# Mutating a minibinder against a Roseobacteraceae thioesterase

Target thioesterase: MHGHMHNAAYLSYFEGAISDFLRQVGLSSEFAPDGAFVYHVRKAGVTFEAPTRYEDKIQIFCAPGHLGRSSLRFDGRFLGADGDLRATADVVWICVDRSTGTPCNLPDIVRDGLAPYLTASGPS

Starting binder: MIEKIIEELLEKAAEKGRYKAKYKIKGNKVLIIVLSRKKDNRYDLEVYLQFDENKDVGFMLREFRNLSREEAIRALRRVLRKYLGQ

Here is the predicted structure of the unmutated complex.
Amino acid sequence: MHGHMHNAAYLSYFEGAISDFLRQVGLSSEFAPDGAFVYHVRKAGVTFEAPTRYEDKIQIFCAPGHLGRSSLRFDGRFLGADGDLRATADVVWICVDRSTGTPCNLPDIVRDGLAPYLTASGPS
Amino acid sequence: MIEKIIEELLEKAAEKGRYKAKYKIKGNKVLIIVLSRKKDNRYDLEVYLQFDENKDVGFMLREFRNLSREEAIRALRRVLRKYLGQ
């Protein structure tokens, strides 16, 4: 199989897309690495729907999928040039208080800022 | 103009099975419609918003599955009016 894109590459692209999403919605500063809250990856997954070569042009679309007490999930889709679905991804982050090192509630600004972008799958 | 776009999307989806169309909108954003023609004359509709025409990242806005042709027309009209009719 020529140039098959590795699982780690998908997740790296998705993490970049999440960063762009957060910037686009005005929440980047809430996820700064030196802030009071640290976001740890609790879980990450990729489902391969079709082969993707490394050189292929891929578009990445994401949205928050779930807002829990201390957790949030981002869902993503990787589309090829013709709109064909190449992969889906999901990543769960846990909000951790930097000073205590333990999970804590999502800050209200994060919860309120992401809530409008929650999307339901299969609305038919 | 919107009705012509709907007719073209349905025609292309019927011809190709799955069709992606792009519509540049204000702020250099791009509306992306993916329309798929399924068995039994059913349709799936996916709607995305690309943040900038020069970036390959955007929002997942809406997904409609297993629509009748009339449901697909109504969903397309609603989406296109929202993003192209303003």

Every structure and binding outcome here was computed, and none was tested by experiment.

## Arg18 to Glu and Lys20 to Arg

The first candidate changed two residues on the binder's first strand. Arg18 had hydrogen-bonded to the backbone of target Gly83 and rested against Asp84. Lys20 had hydrogen-bonded to target Gln59 and the Ala81 backbone, and touched Asp82 and Gly83.

The pair was predicted to reduce affinity, so the starting binder remained the working design. Glu18 only grazed Gly83, and Arg20 lost the Gln59 bond. A negative charge may suit this acidic loop poorly, though either mutation could have been responsible.

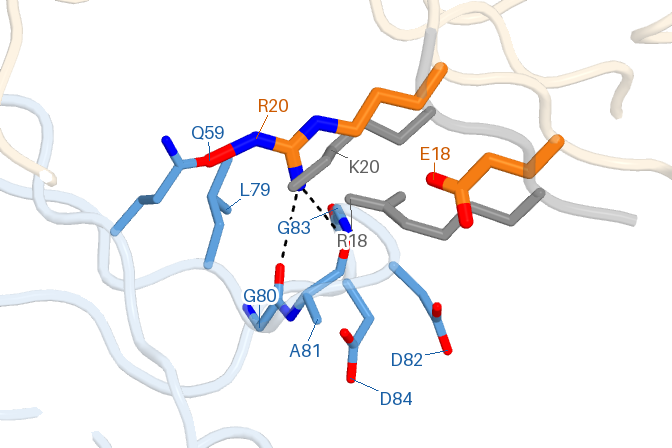
Arg18 to Glu and Lys20 to Arg near target Gln59 and Leu79 through Asp84, with old side chains gray, new ones orange and target residues blue. Dashes in these pictures mark polar contacts in a single prediction; a bond that most other predictions lack is treated as absent in the text.

## Val57 to Leu

Val57, on the binder's fourth strand, sat against Ala17 of a target helix. Here leucine lowered predicted binding and was dropped. It reached target Asp20 and Ile60 as well as Ala17, but the extra bulk may have crowded the site.

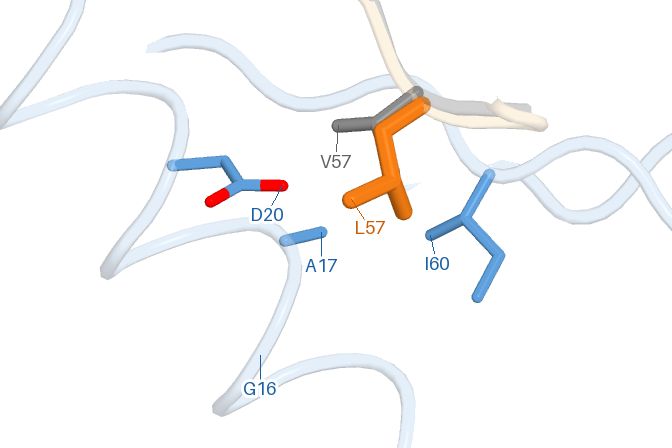
Val57 to Leu beside target Ala17, Asp20 and Ile60.

## Ile32 to Val

Ile32, on the binder's second strand, leaned on target Phe61. Swapping in valine left an equally good predicted binder, and isoleucine stayed. The shorter side chain hardly reached Phe61, suggesting that this contact contributed little.

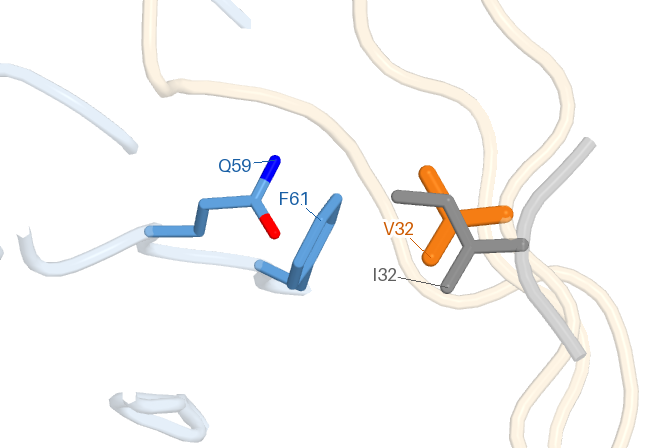
Ile32 to Val near target Gln59 and Phe61.

## Phe64 to Tyr

Phe64, on the binder's fourth strand, lay against Pro123 in the target's tail. Tyrosine was predicted to be neutral and was not kept. It merely brushed Pro123, so a close fit there seemed dispensable.

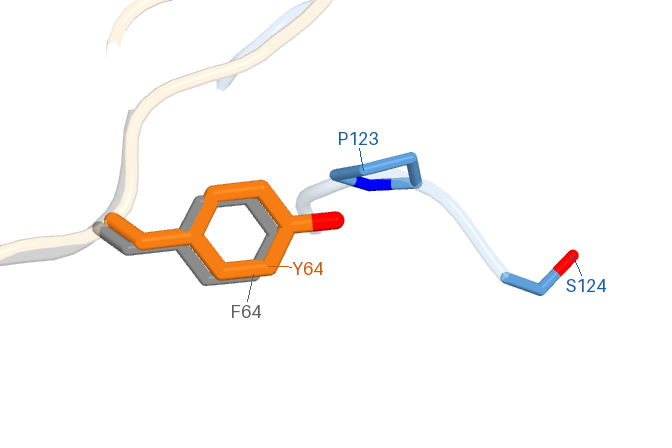
Phe64 to Tyr near target Pro123 and Ser124.

## Gly58 to Ile

The backbone of binder Gly58 hydrogen-bonded to target Ile60 and Cys62, pairing the fourth strand with a target strand. Here isoleucine lowered predicted binding sharply and was discarded. The complex could not be modelled reliably, perhaps because a branched side chain forced the strands apart.

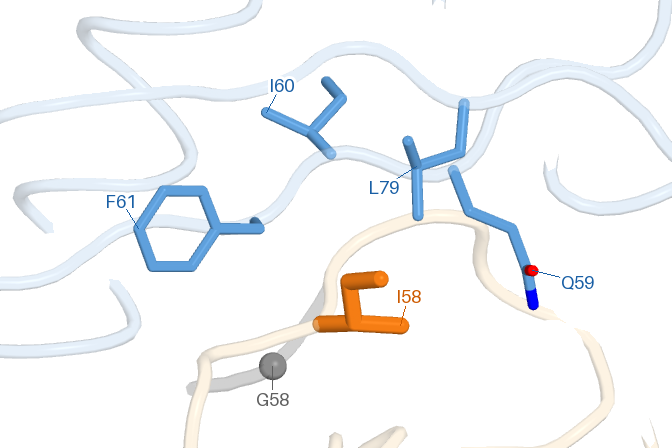
Gly58 to Ile with target Gln59, Ile60, Phe61 and Leu79.

## Gly58 to Lys

The next candidate put a long, flexible lysine at the same strand-pairing position. The swap left a far weaker predicted binder, again without a dependable binding arrangement, and glycine stayed. Flexibility apparently could not make up for a lack of room.

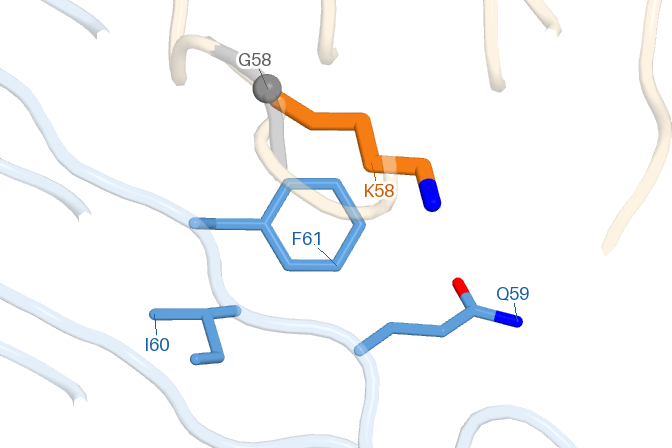
Gly58 to Lys with target Gln59, Ile60 and Phe61.

## Gly58 to Ala

Alanine added just a methyl group where the binder met the backbone of target Ile60 and Cys62. It was predicted to reduce affinity severely and was set aside. No trustworthy complex emerged, suggesting that the site needed glycine's tiny size or its backbone freedom.

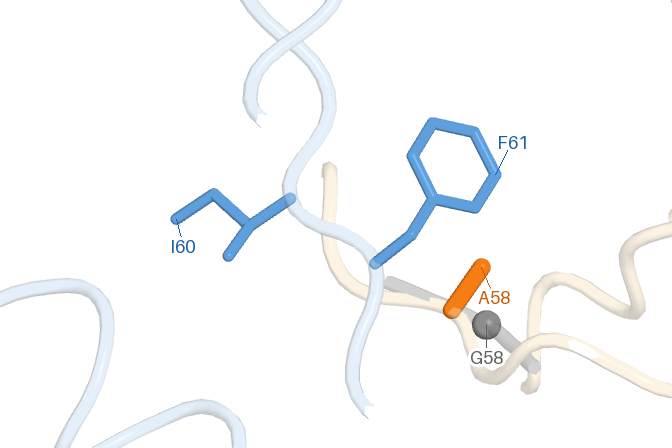
Gly58 to Ala with target Ile60 and Phe61.

## Ile32 to Met and Tyr48 to Met

Both binder residues touched target Phe61. Tyr48, on the third strand, also lay against target Leu79 and Arg77, hydrogen-bonding to the latter.

Here the two methionines greatly lowered predicted binding, and neither was kept. Both still met Phe61, and Met48 retained Leu79, but its hold on Arg77 was gone. Losing the ring and hydroxyl was a plausible cause, although Met32 may have contributed.

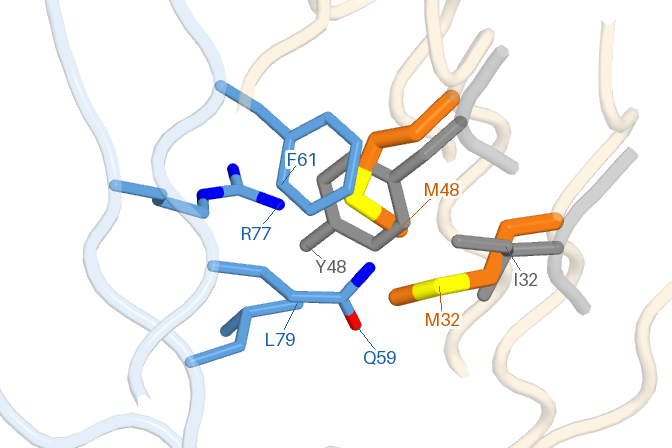
Ile32 to Met and Tyr48 to Met around target Phe61, Arg77 and Leu79.

## Arg65 to Lys

Arg65, in a binder loop, held its positive charge near target Arg77. Swapping in lysine left predicted binding about the same, so arginine remained. Lys65 made no lasting target contact, implying that any repulsion had been minor.

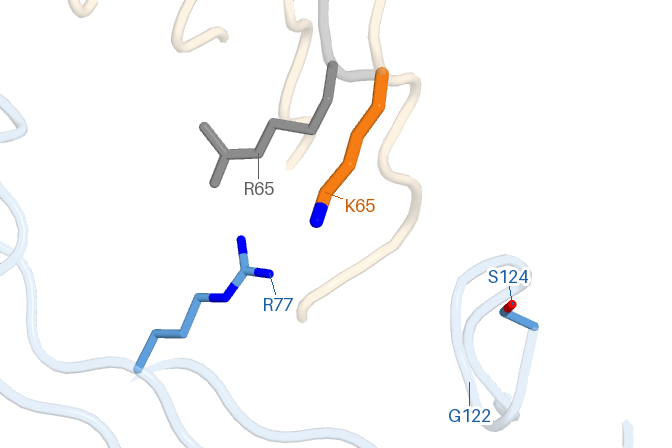
Arg65 to Lys near target Arg77, Gly122 and Ser124.

## Lys20 to Met

This candidate changed only binder Lys20, with its hydrogen bonds to target Gln59 and Ala81 and its contacts with Asp82 and Gly83. Methionine was predicted to enhance affinity, and this became the working design.

Met20 settled against Gly83, while binder Lys22 took over the bond to Gln59. A nonpolar side chain, which costs less to bury than a charged one, may have suited this spot while its neighbor supplied the polar contact.

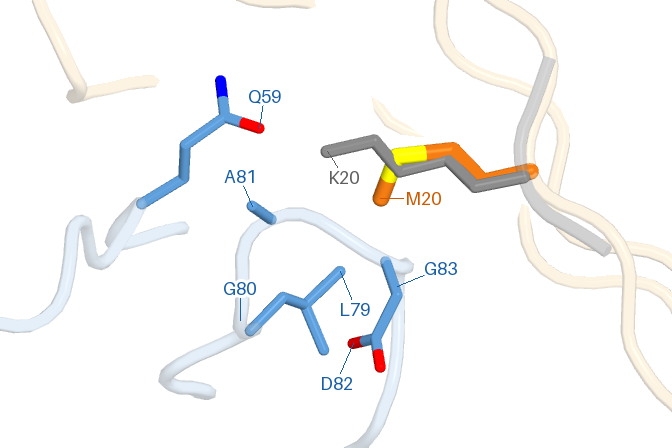
Lys20 to Met beside target Gln59 and Leu79 through Gly83.

## Arg62 to Tyr

Arg62, on the binder's fourth strand, rested on target Pro123. Here tyrosine kept predicted binding steady and was not adopted. It skimmed target Thr119 and Ala120, while binder Phe64 gained target Gly122 and binder Phe59 lost target Gln24. These small shifts may have cancelled out.

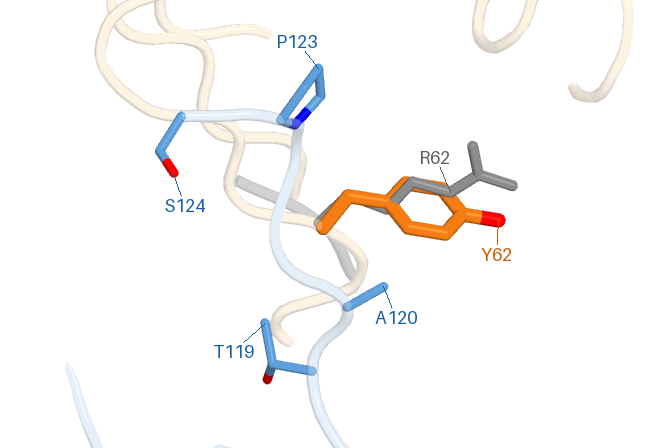
Arg62 to Tyr near target Thr119, Ala120, Pro123 and Ser124.

## Tyr48 to Phe and Leu49 to Val

On the binder's third strand, Tyr48 covered target Phe61, Arg77 and Leu79, while Leu49 scarcely met Phe61. Swapping in this pair left a weaker predicted binder, and both were dropped.

Phe48 kept the packing but could not hydrogen-bond to Arg77, and Val49 stayed marginal. Binder Gln50 and Asp56 also lost contact with target Gln59. The missing hydroxyl was a likely factor, though its effect was not isolated.

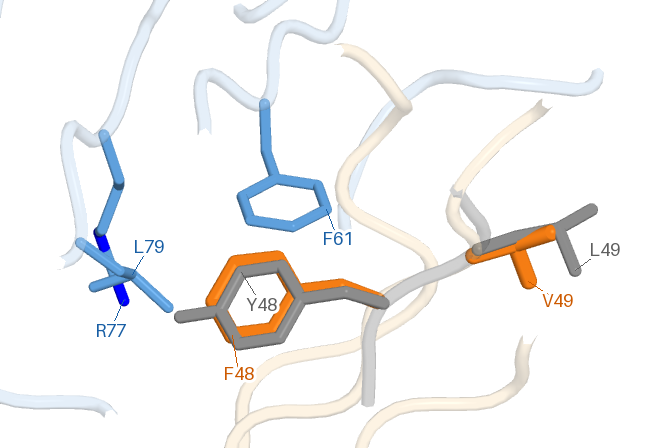
Tyr48 to Phe and Leu49 to Val near target Phe61, Arg77 and Leu79.

## Phe59 to Met and Arg62 to Tyr

Binder Phe59, on the fourth strand, pressed against target Phe21, Gln24, Val25 and Tyr117, while Arg62 touched Pro123. The pair was predicted to enhance affinity, and both mutations joined the working design.

Met59 retained only Phe21 and Tyr117. Along the target's tail, Tyr62 met Gly122 and Pro123, binder Phe64 gained Ser121 and Gly122, and binder Glu63 formed a backbone hydrogen bond with Ala120. Since Tyr62 alone had been neutral, Met59 made the difference, at least alongside that tyrosine. Its flexible side chain may have fitted better among the target's aromatic rings.

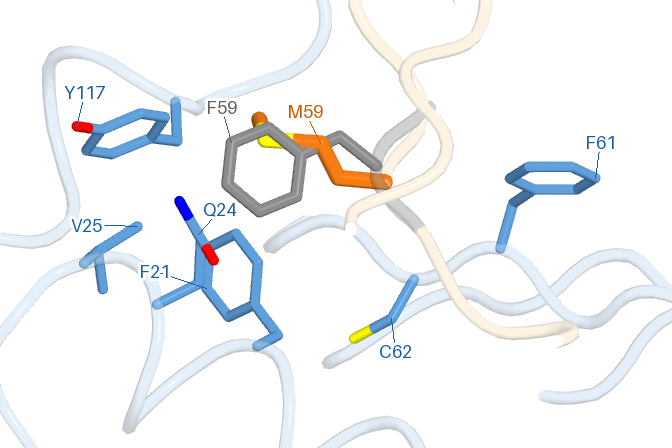
Phe59 to Met among target Phe21, Gln24, Val25 and Tyr117.

## Lys22 to Gln and Asp56 to Glu

Binder Lys22 hydrogen-bonded to target Gln59. Asp56, in a binder loop, touched Gln59 and made a backbone hydrogen bond with target Ile60. Here the pair held predicted binding level and was not carried forward.

Glu56 preserved both contacts, but Gln22 lost its bond, and binder Met20 slipped off target Leu79. A new salt bridge from binder Lys55 to target Asp20 may have compensated.

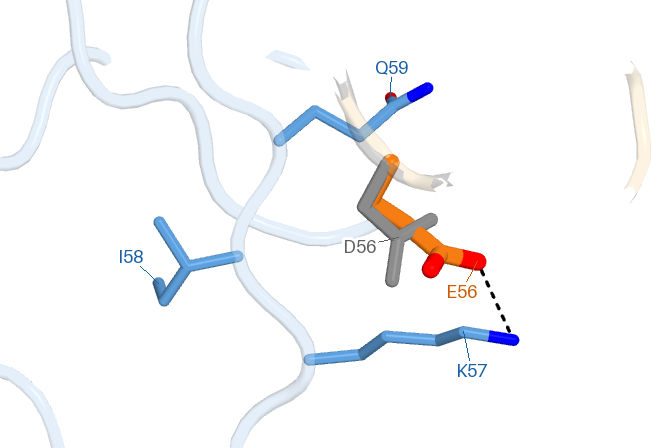
Asp56 to Glu beside target Lys57, Ile58 and Gln59.

## Phe51 to Tyr

Phe51, in a binder loop, lay across the target helix at Asp20, Phe21 and Gln24. Swapping in tyrosine gave a stronger predicted binder, which became the working design.

Tyr51 touched the same residues. At the target's tail, binder Phe64 regained Pro123, binder Arg78 lost it, and the bond from Glu63 to Ala120 disappeared. A hydroxyl may suit the partly polar helix surface, but the contacts did not clearly explain the gain.

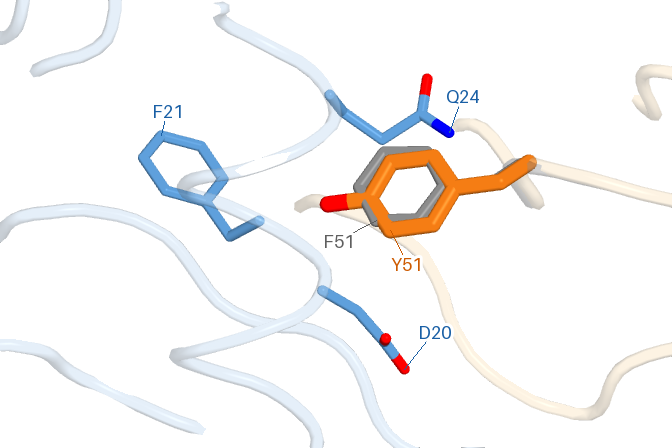
Phe51 to Tyr against target Asp20, Phe21 and Gln24.

## Gly58 to Val

Binder Gly58 still paired with the backbone of target Ile60 and Cys62. Valine was predicted to reduce affinity drastically, and glycine stayed. As with the other replacements here, no reliable complex was found, probably because the paired strands left no space for a side chain.

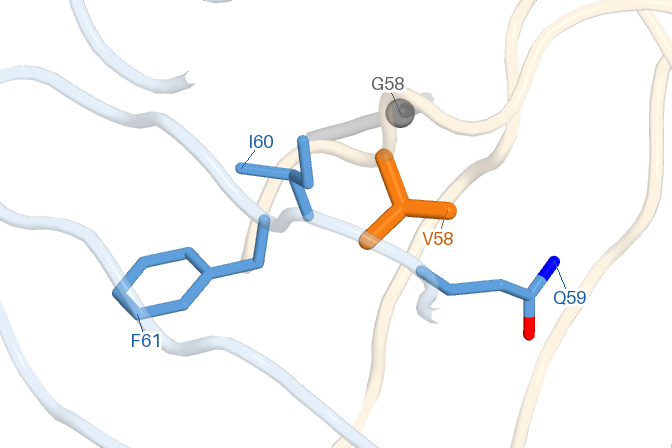
Gly58 to Val with target Gln59, Ile60 and Phe61.

## What the predictions favored

The best design carried Lys20 to Met, Phe51 to Tyr, Phe59 to Met and Arg62 to Tyr. It had a confidently modelled interface and was predicted to bind far better than the starting binder.

Final binder: MIEKIIEELLEKAAEKGRYMAKYKIKGNKVLIIVLSRKKDNRYDLEVYLQYDENKDVGMMLYEFRNLSREEAIRALRRVLRKYLGQ

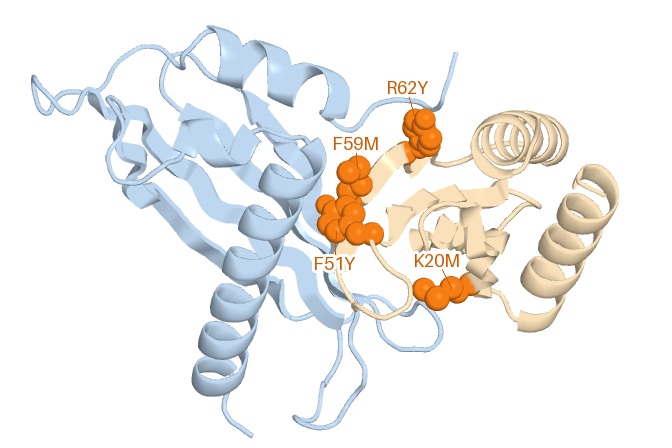
The final complex, with the target pale blue, the binder pale orange and the mutated side chains as orange spheres.

Above all, the predictions favored glycine at binder position 58, which together with Asp56 and Met60 paired with the backbone of target Ile60 and Cys62. Beside this pairing, they favored a tyrosine at 48 that both covered target Phe61 and Leu79 and hydrogen-bonded to Arg77. Binder Glu46 and Glu63, never varied, formed salt bridges to that same arginine.

Against the target's helices, the preferred residues were a compact valine at 57, tyrosine at 51 and a flexible methionine at 59, the last tested only with Tyr62. At the target loop around Gly83, they were Met20 and Arg18, with binder Lys22 and Gln50 bonding to nearby Gln59. Positions 32, 62, 64 and 65 tolerated the single mutations tried.

The predictions argued against any side chain at 58 and extra bulk at 57. With less certainty, because those mutations came in pairs, they also discouraged an acid at 18 and giving up the tyrosine at 48.